# Tuning a nanobody against a Rap1a domain protein

The target is a Rap1a immunity protein domain-containing protein from Rhodobacterales: MKLLAVLLCMTSAPLAAQTASGNEIAAACDHLDEADIRGGYCIGYIIGAWEGIKIGAFEALVVSGAKGTAEELDGMVNSILGICAPVSVERGQIVDIVIGYFEQNPAIRHLPARSLIREAMVESFPCK

The starting binder is a nanobody: EVQLVESGGGLVQPGGSLRLSCAASGVTFGIYRMGWFRQAPGKGREFVATHRSLGTSERTNYADSVKGRFTISRDNAGNSVYLQMNSLRAEDTAVYYCLFSGRRYSDPFELYEYWGQGTQVTVSS

Predicted starting complex, target first:
Amino acid sequence: MKLLAVLLCMTSAPLAAQTASGNEIAAACDHLDEADIRGGYCIGYIIGAWEGIKIGAFEALVVSGAKGTAEELDGMVNSILGICAPVSVERGQIVDIVIGYFEQNPAIRHLPARSLIREAMVESFPCK
Amino acid sequence: EVQLVESGGGLVQPGGSLRLSCAASGVTFGIYRMGWFRQAPGKGREFVATHRSLGTSERTNYADSVKGRFTISRDNAGNSVYLQMNSLRAEDTAVYYCLFSGRRYSDPFELYEYWGQGTQVTVSS
Repeated sequence: MKLLAVLLCMTSAPLAAQTASGNEIAAACDHLDEADIRGGYCIGYIIGAWEGIKIGAFEALVVSGAKGTAEELDGMVNSILGICAPVSVERGQIVDIVIGYFEQNPAIRHLPARSLIREAMVESFPCK
Repeated sequence: EVQLVESGGGLVQPGGSLRLSCAASGVTFGIYRMGWFRQAPGKGREFVATHRSLGTSERTNYADSVKGRFTISRDNAGNSVYLQMNSLRAEDTAVYYCLFSGRRYSDPFELYEYWGQGTQVTVSS
């Protein structure tokens, strides 16, 4: 006597990750001088996107089989990104740079904020 | 400790002008705004104007009631902000407060707010 196990294969549509535009993040950044959650959203998004860009490049190197010391791998990350920020650059400084970029570039601010954040960092800390 | 010193208030006739100054000392913030709020007798404190500086980029915002009459500006050499008030009206009579609102580069998630003692502006015939 064998029970037929019914394999219930549940497929779910992936929840689309919402991609904040530069306009949306810039609007949140208008609240930086207020005790308002949107100011925290601005800062958290920018810092999180920047740190995510760095770790993404590092993990891509590791998965592709890149080898070396920590310094050599950091150099490869810099080369991939085109972003050579000094280690002394502070998180709030990055926020300041990105907000300035949003303000100076209204024509492209509709694009994904993470892409604009990358462009701001490339512009501010180019590799020589 | 941040300290704010306002000056330039006084008595003026309708249609006249005044220039308010606010000097900040003790500032070690990387991201900040300075601005002006005002409070008329029996009313709450209301927004007047702000100035935010980001590298070479500057942004000013004004309350609708003062647009075109008031101009906020900042000292290139220091942490001072000015409010040029032209075409003054009786409804501009209030105590004007300087605001400093800022975040440190090393800890940008903390917002610090400082208020001045206020300077009286009276617009009267």

The site combines an acidic stretch (target D30, D33, E34), a nonpolar helical patch (target I43, G44, I47) and a mostly helical segment from target E90 to Q104. The binder's CDR3 loop reaches all three, with support from CDR1 and CDR2.

Numbering is sequential along each chain, and residues belong to the binder unless marked as the target's. All structures and outcomes here are computed, not measured. Each step mutates the baseline, the best design so far.

## Step 1

Is binding impaired by R103->S + Y105->R?

Result: Yes, predicted binding is severely impaired. In CDR3, R103 hydrogen-bonds to the backbone of target L32 and rests against target I43, while Y105 bonds to target G92 and D96. The variant cannot be placed reliably, and either loss could be responsible.

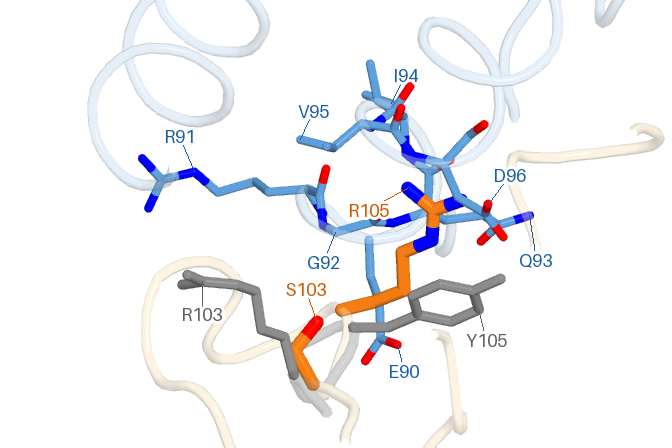
R103->S + Y105->R overlaid on the baseline pose near target E90 to D96, with old side chains gray, new ones orange and target residues blue. These views use one predicted model apiece and draw its polar contacts as dashes; the description keeps to bonds found in a majority of the models.

## Step 2

Does the P108->D + E113->D variant bind more tightly than the baseline?

Result: No, modelled binding is far weaker. CDR3's P108 sits against target I43 and G92, whereas E113 only grazes target D33. No dependable pose emerges, perhaps because a carboxylate is costly to bury beside isoleucine.

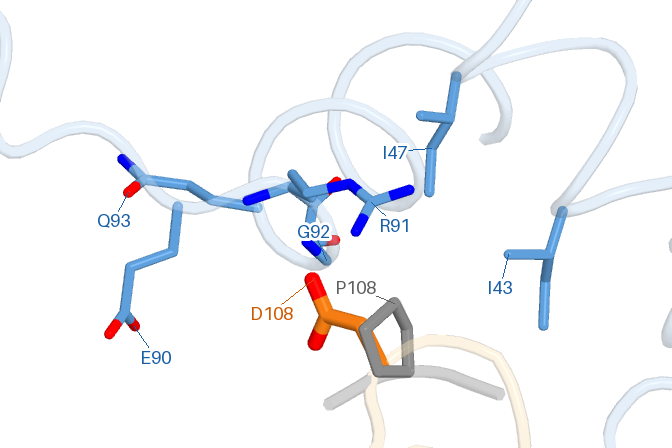
P108->D overlaid on the baseline pose near target I43, I47 and G92.

## Step 3

How does S101->H + Y105->N alter the interaction?

Result: The predicted interaction is about the same, so the baseline stays. H101 loses serine's hydrogen bond to the target D33 backbone. N105 gives up target D96 but keeps the backbone bond to target G92 and adds a bond to target Q93. New packing by Y32 and R52 may offset losses at I31, R52 and L54.

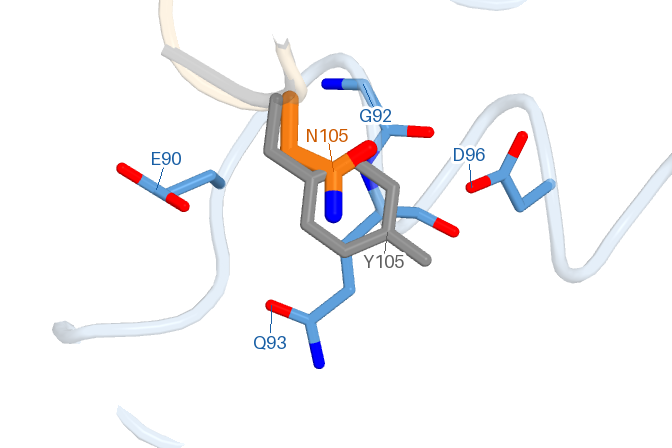
Y105->N beside target E90, G92, Q93 and D96.

## Step 4

Does R103->V + Y105->F enhance binding?

Result: No, it sharply reduces predicted binding, leaving the pose uncertain. Phenylalanine lacks a hydroxyl to offer target D96, and valine lacks arginine's reach toward target L32. Since step 3 tolerates losing the bond to target D96, suspicion falls mainly on R103->V.

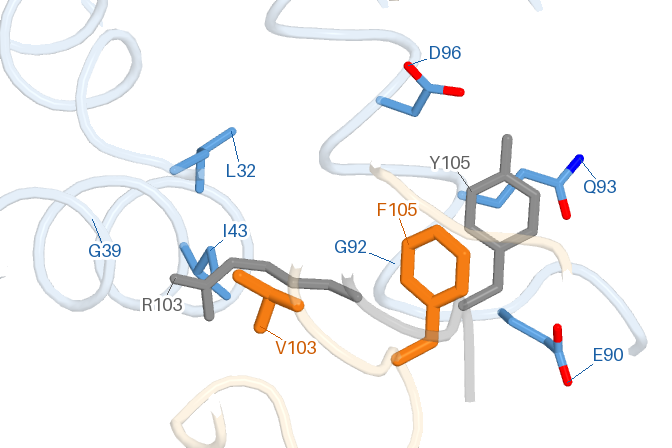
R103->V + Y105->F overlaid on the baseline pose near target L32, I43 and D96.

## Step 5

Is binding impaired by I31->Q?

Result: No, it is predicted to be preserved, and the baseline stands. This CDR1 position trades packing against target V95 and D96 for contact with target L32 and a hydrogen bond to the target G92 backbone. It apparently accepts either polar or nonpolar chemistry.

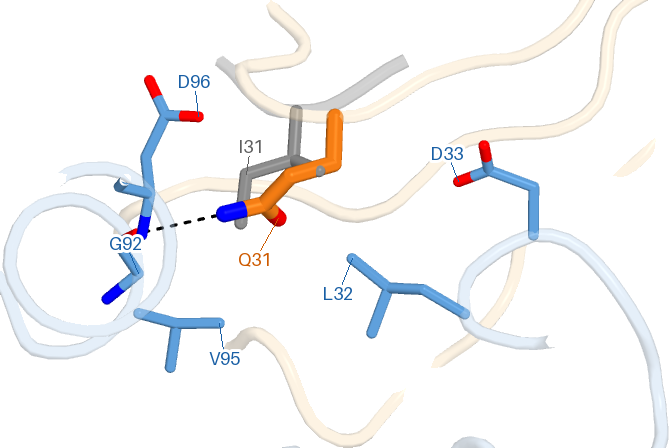
I31->Q among target L32, G92, V95 and D96.

## Step 6

Does the L54->I + S106->V variant bind more tightly?

Result: No, computed binding is much weaker, with no trustworthy pose. In the baseline, CDR2's L54 leans on target I99 and CDR3's S106 brushes target E90. Both replacements branch next to the backbone and might strain their loops, but such light contacts do not explain the drop.

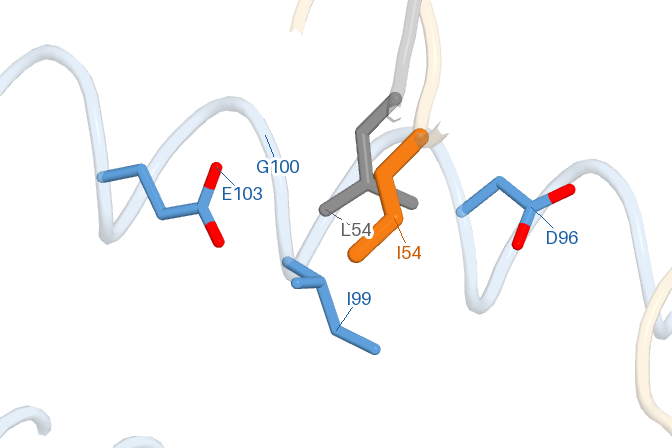
L54->I near target D96, I99, G100 and E103.

## Step 7

What does P108->D + F109->H do to the interaction?

Result: The modelled interaction is greatly diminished. F109 normally covers target I43, G44 and I47, forming a nonpolar pair with P108. The new contacts are uncertain, but polar replacements probably suit this patch poorly.

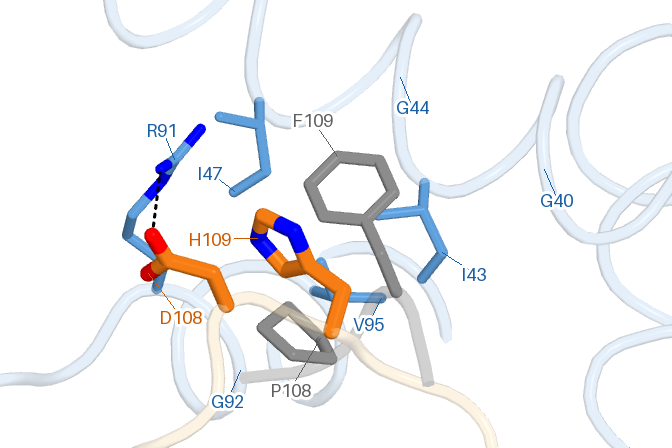
P108->D + F109->H by target I43, G44, I47 and G92.

## Step 8

Does P108->E enhance binding?

Result: No, it reduces predicted binding, and no convincing pose remains. This lone mutation shows that position 108 matters in itself. Proline likely both shapes the loop and offers target I43 a compact, uncharged surface.

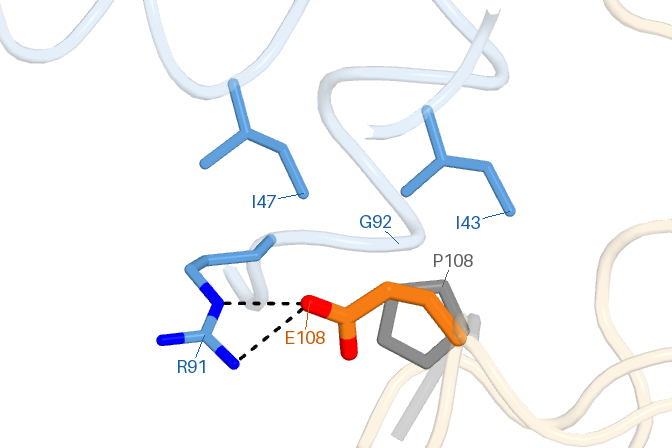
P108->E near target I43, I47, R91 and G92.

## Step 9

Is binding impaired by S101->T + Y105->H?

Result: Not at all; predicted binding is enhanced, and both mutations enter the baseline. H105 keeps the hydrogen bonds to target G92 and D96 with a smaller ring, while T101 only skims target D33. R52 swaps its salt bridge from target E103 to target D33, and L54 meets target L32. This rearrangement may help, though neither mutation can be credited alone.

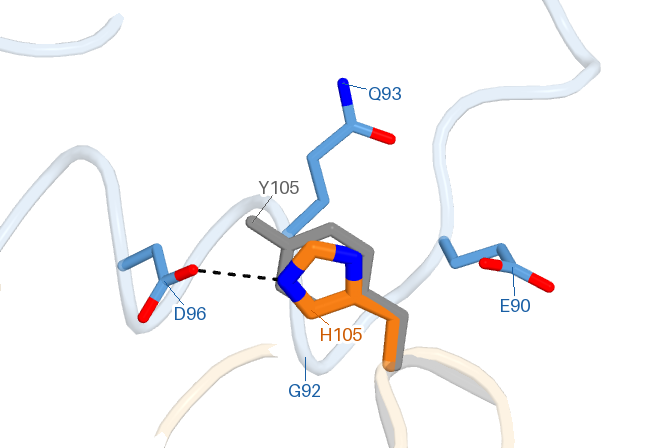
Y105->H beside target E90, G92, Q93 and D96.

## Step 10

Does the T56->Y + P108->Q variant bind more tightly than the baseline?

Result: No, binding is expected to be weaker. CDR2's Y56 reaches target A26 and R109, but Q108 loses proline's contact with target R91, and F109 slips off target G44 and I47. Disturbing the nonpolar patch plausibly outweighs the new packing.

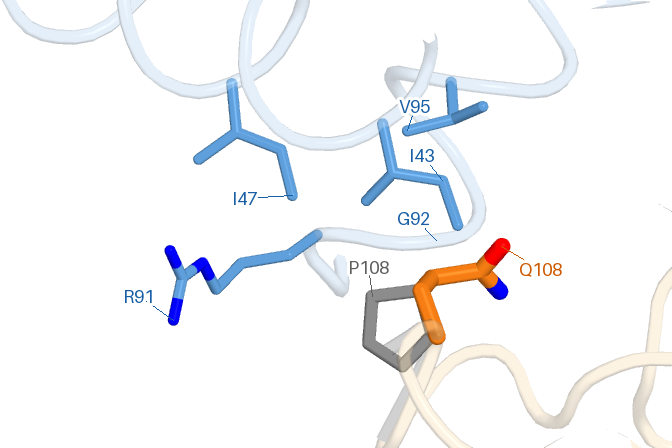
P108->Q among target I43, I47, R91 and G92.

## Step 11

How does S57->Y + R103->Y alter the interaction?

Result: The computed interaction is greatly diminished, and the binder's placement is unresolved. S57 hardly meets target E103, whereas R103 bonds to the backbones of target L32 and E34. Tyrosine probably cannot replace arginine's several hydrogen-bond donors, although bulk at 57 may also hurt.

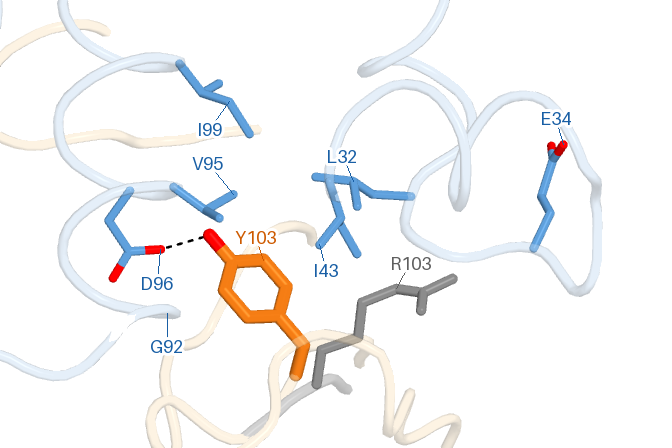
R103->Y near target L32, E34 and I43.

## Step 12

Does H105->Y + L111->F enhance binding?

Result: No, predicted binding is essentially unaltered, and the pair is not adopted. Y105 regains packing against target D96, and F111 covers target D33, E34 and A35 as leucine does. Extra hydrogen bonds from G55 and T101 bring no net benefit.

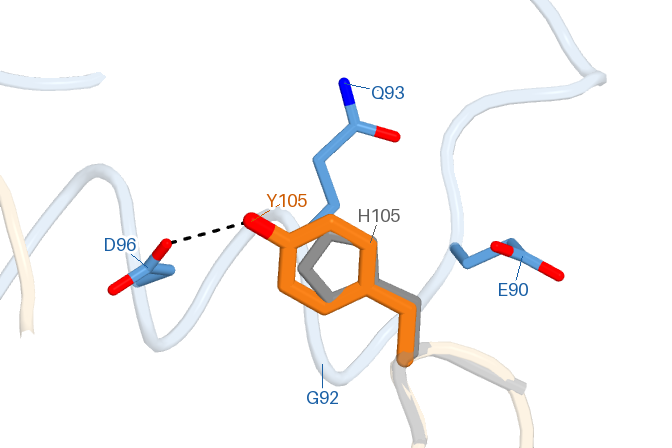
H105->Y beside target E90, G92, Q93 and D96.

## Step 13

Is binding impaired by P108->Y?

Result: Yes, modelled binding is impaired. Tyrosine keeps target I43 and G92, loses target R91, and adds target V95 plus a hydrogen bond to target D96. Even these gains do not compensate, suggesting that proline's shape matters as well as its lack of charge.

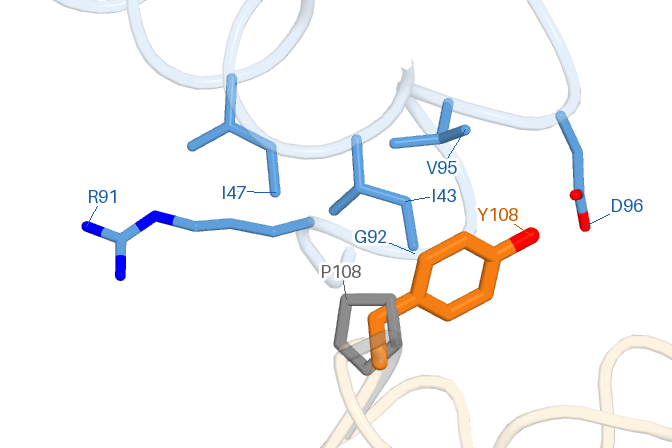
P108->Y among target I43, R91, V95 and D96.

## Step 14

Does the E110->L + L111->F variant bind more tightly?

Result: Yes, it is predicted to bind more tightly and becomes the baseline. Position 110 has no lasting target contact before or after, and F111 retains target D33, E34 and A35, so the contacts leave the gain unexplained. Removing a negative charge near an acidic site may help, as may the broader ring.

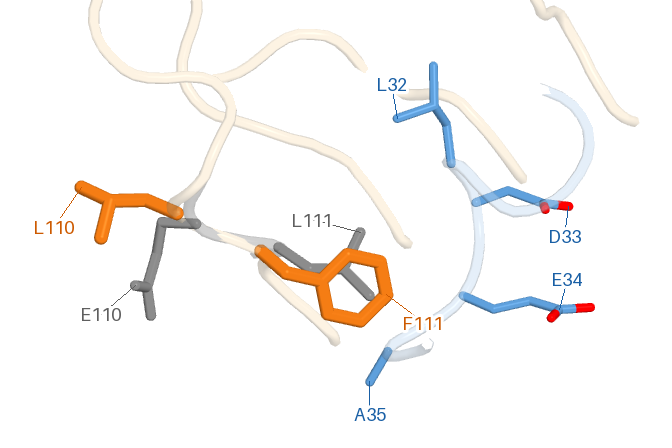
E110->L + L111->F with target L32, D33, E34 and A35.

## Step 15

What does G55->K + F111->N do to the interaction?

Result: The predicted interaction is much diminished, with no reliable pose. Asparagine offers less surface than F111 lays over target D33 to A35. Lysine may also crowd the spot where CDR2's G55 just reaches target D96, I99 and E103.

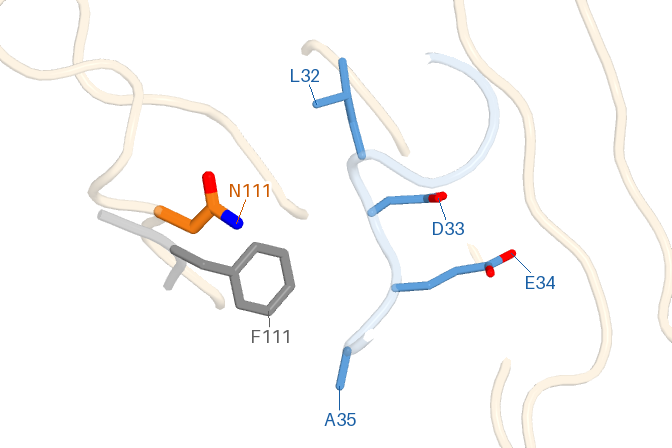
F111->N by target L32, D33, E34 and A35.

## Step 16

Does R104->D enhance binding?

Result: Yes, it enhances predicted binding and joins the baseline. R104 has no consistent target contact, and D104 merely grazes target G92. However, S106 gains a hydrogen bond to target E90 and F109 gains packing against target G40, suggesting an indirect effect on the shape of CDR3.

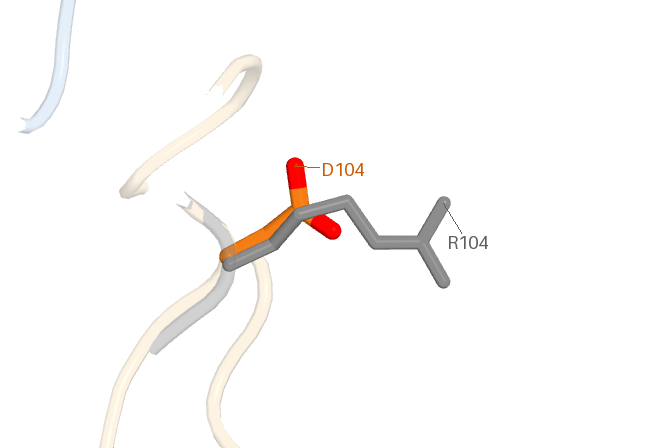
R104->D, with no target residue close enough to be drawn.

## Step 17

Is binding impaired by R33->H + F109->V?

Result: Yes, computed binding is badly impaired. CDR1's H33 stays against target D33 and adds a hydrogen bond to it. V109, however, scarcely reaches target I43, where phenylalanine spans target G40, I43 and G44. That lost coverage is the likelier cause.

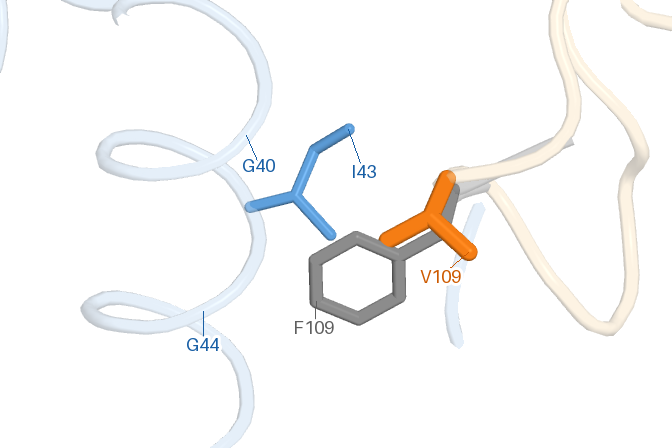
F109->V near target G40, I43 and G44.

## What this target wants

The best design, from step 16, carries S101->T + R104->D + Y105->H + E110->L + L111->F: EVQLVESGGGLVQPGGSLRLSCAASGVTFGIYRMGWFRQAPGKGREFVATHRSLGTSERTNYADSVKGRFTISRDNAGNSVYLQMNSLRAEDTAVYYCLFTGRDHSDPFLFYEYWGQGTQVTVSS

It is predicted to bind far better than the start, with moderate confidence in the modelled interface.

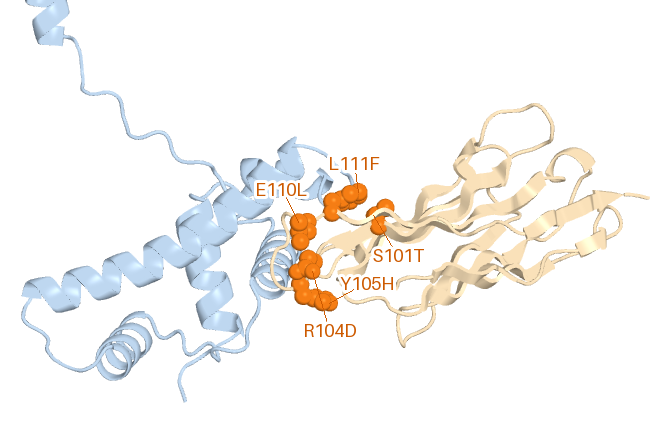
The final complex, with the target pale blue, the binder pale orange and mutated side chains as orange spheres.

The predictions favor a compact proline at 108 and a broad nonpolar ring at 109 over the patch around target I43. Along the acidic stretch, they favor R103 bonding to the backbone of target L32 and E34, and a large hydrophobic residue at 111. R52 and R59, never varied here, supply salt bridges there.

Position 105 is more flexible: tyrosine, asparagine and histidine all keep its backbone bond to target G92. Residues with little direct contact also count, as the preference for aspartate over arginine at 104 shows, despite the target's acidic site.

The predictions argue against acidic or larger residues at 108. On the evidence of paired mutations, they also discourage replacing R103, making 109 small or polar, and putting a small polar residue at 111.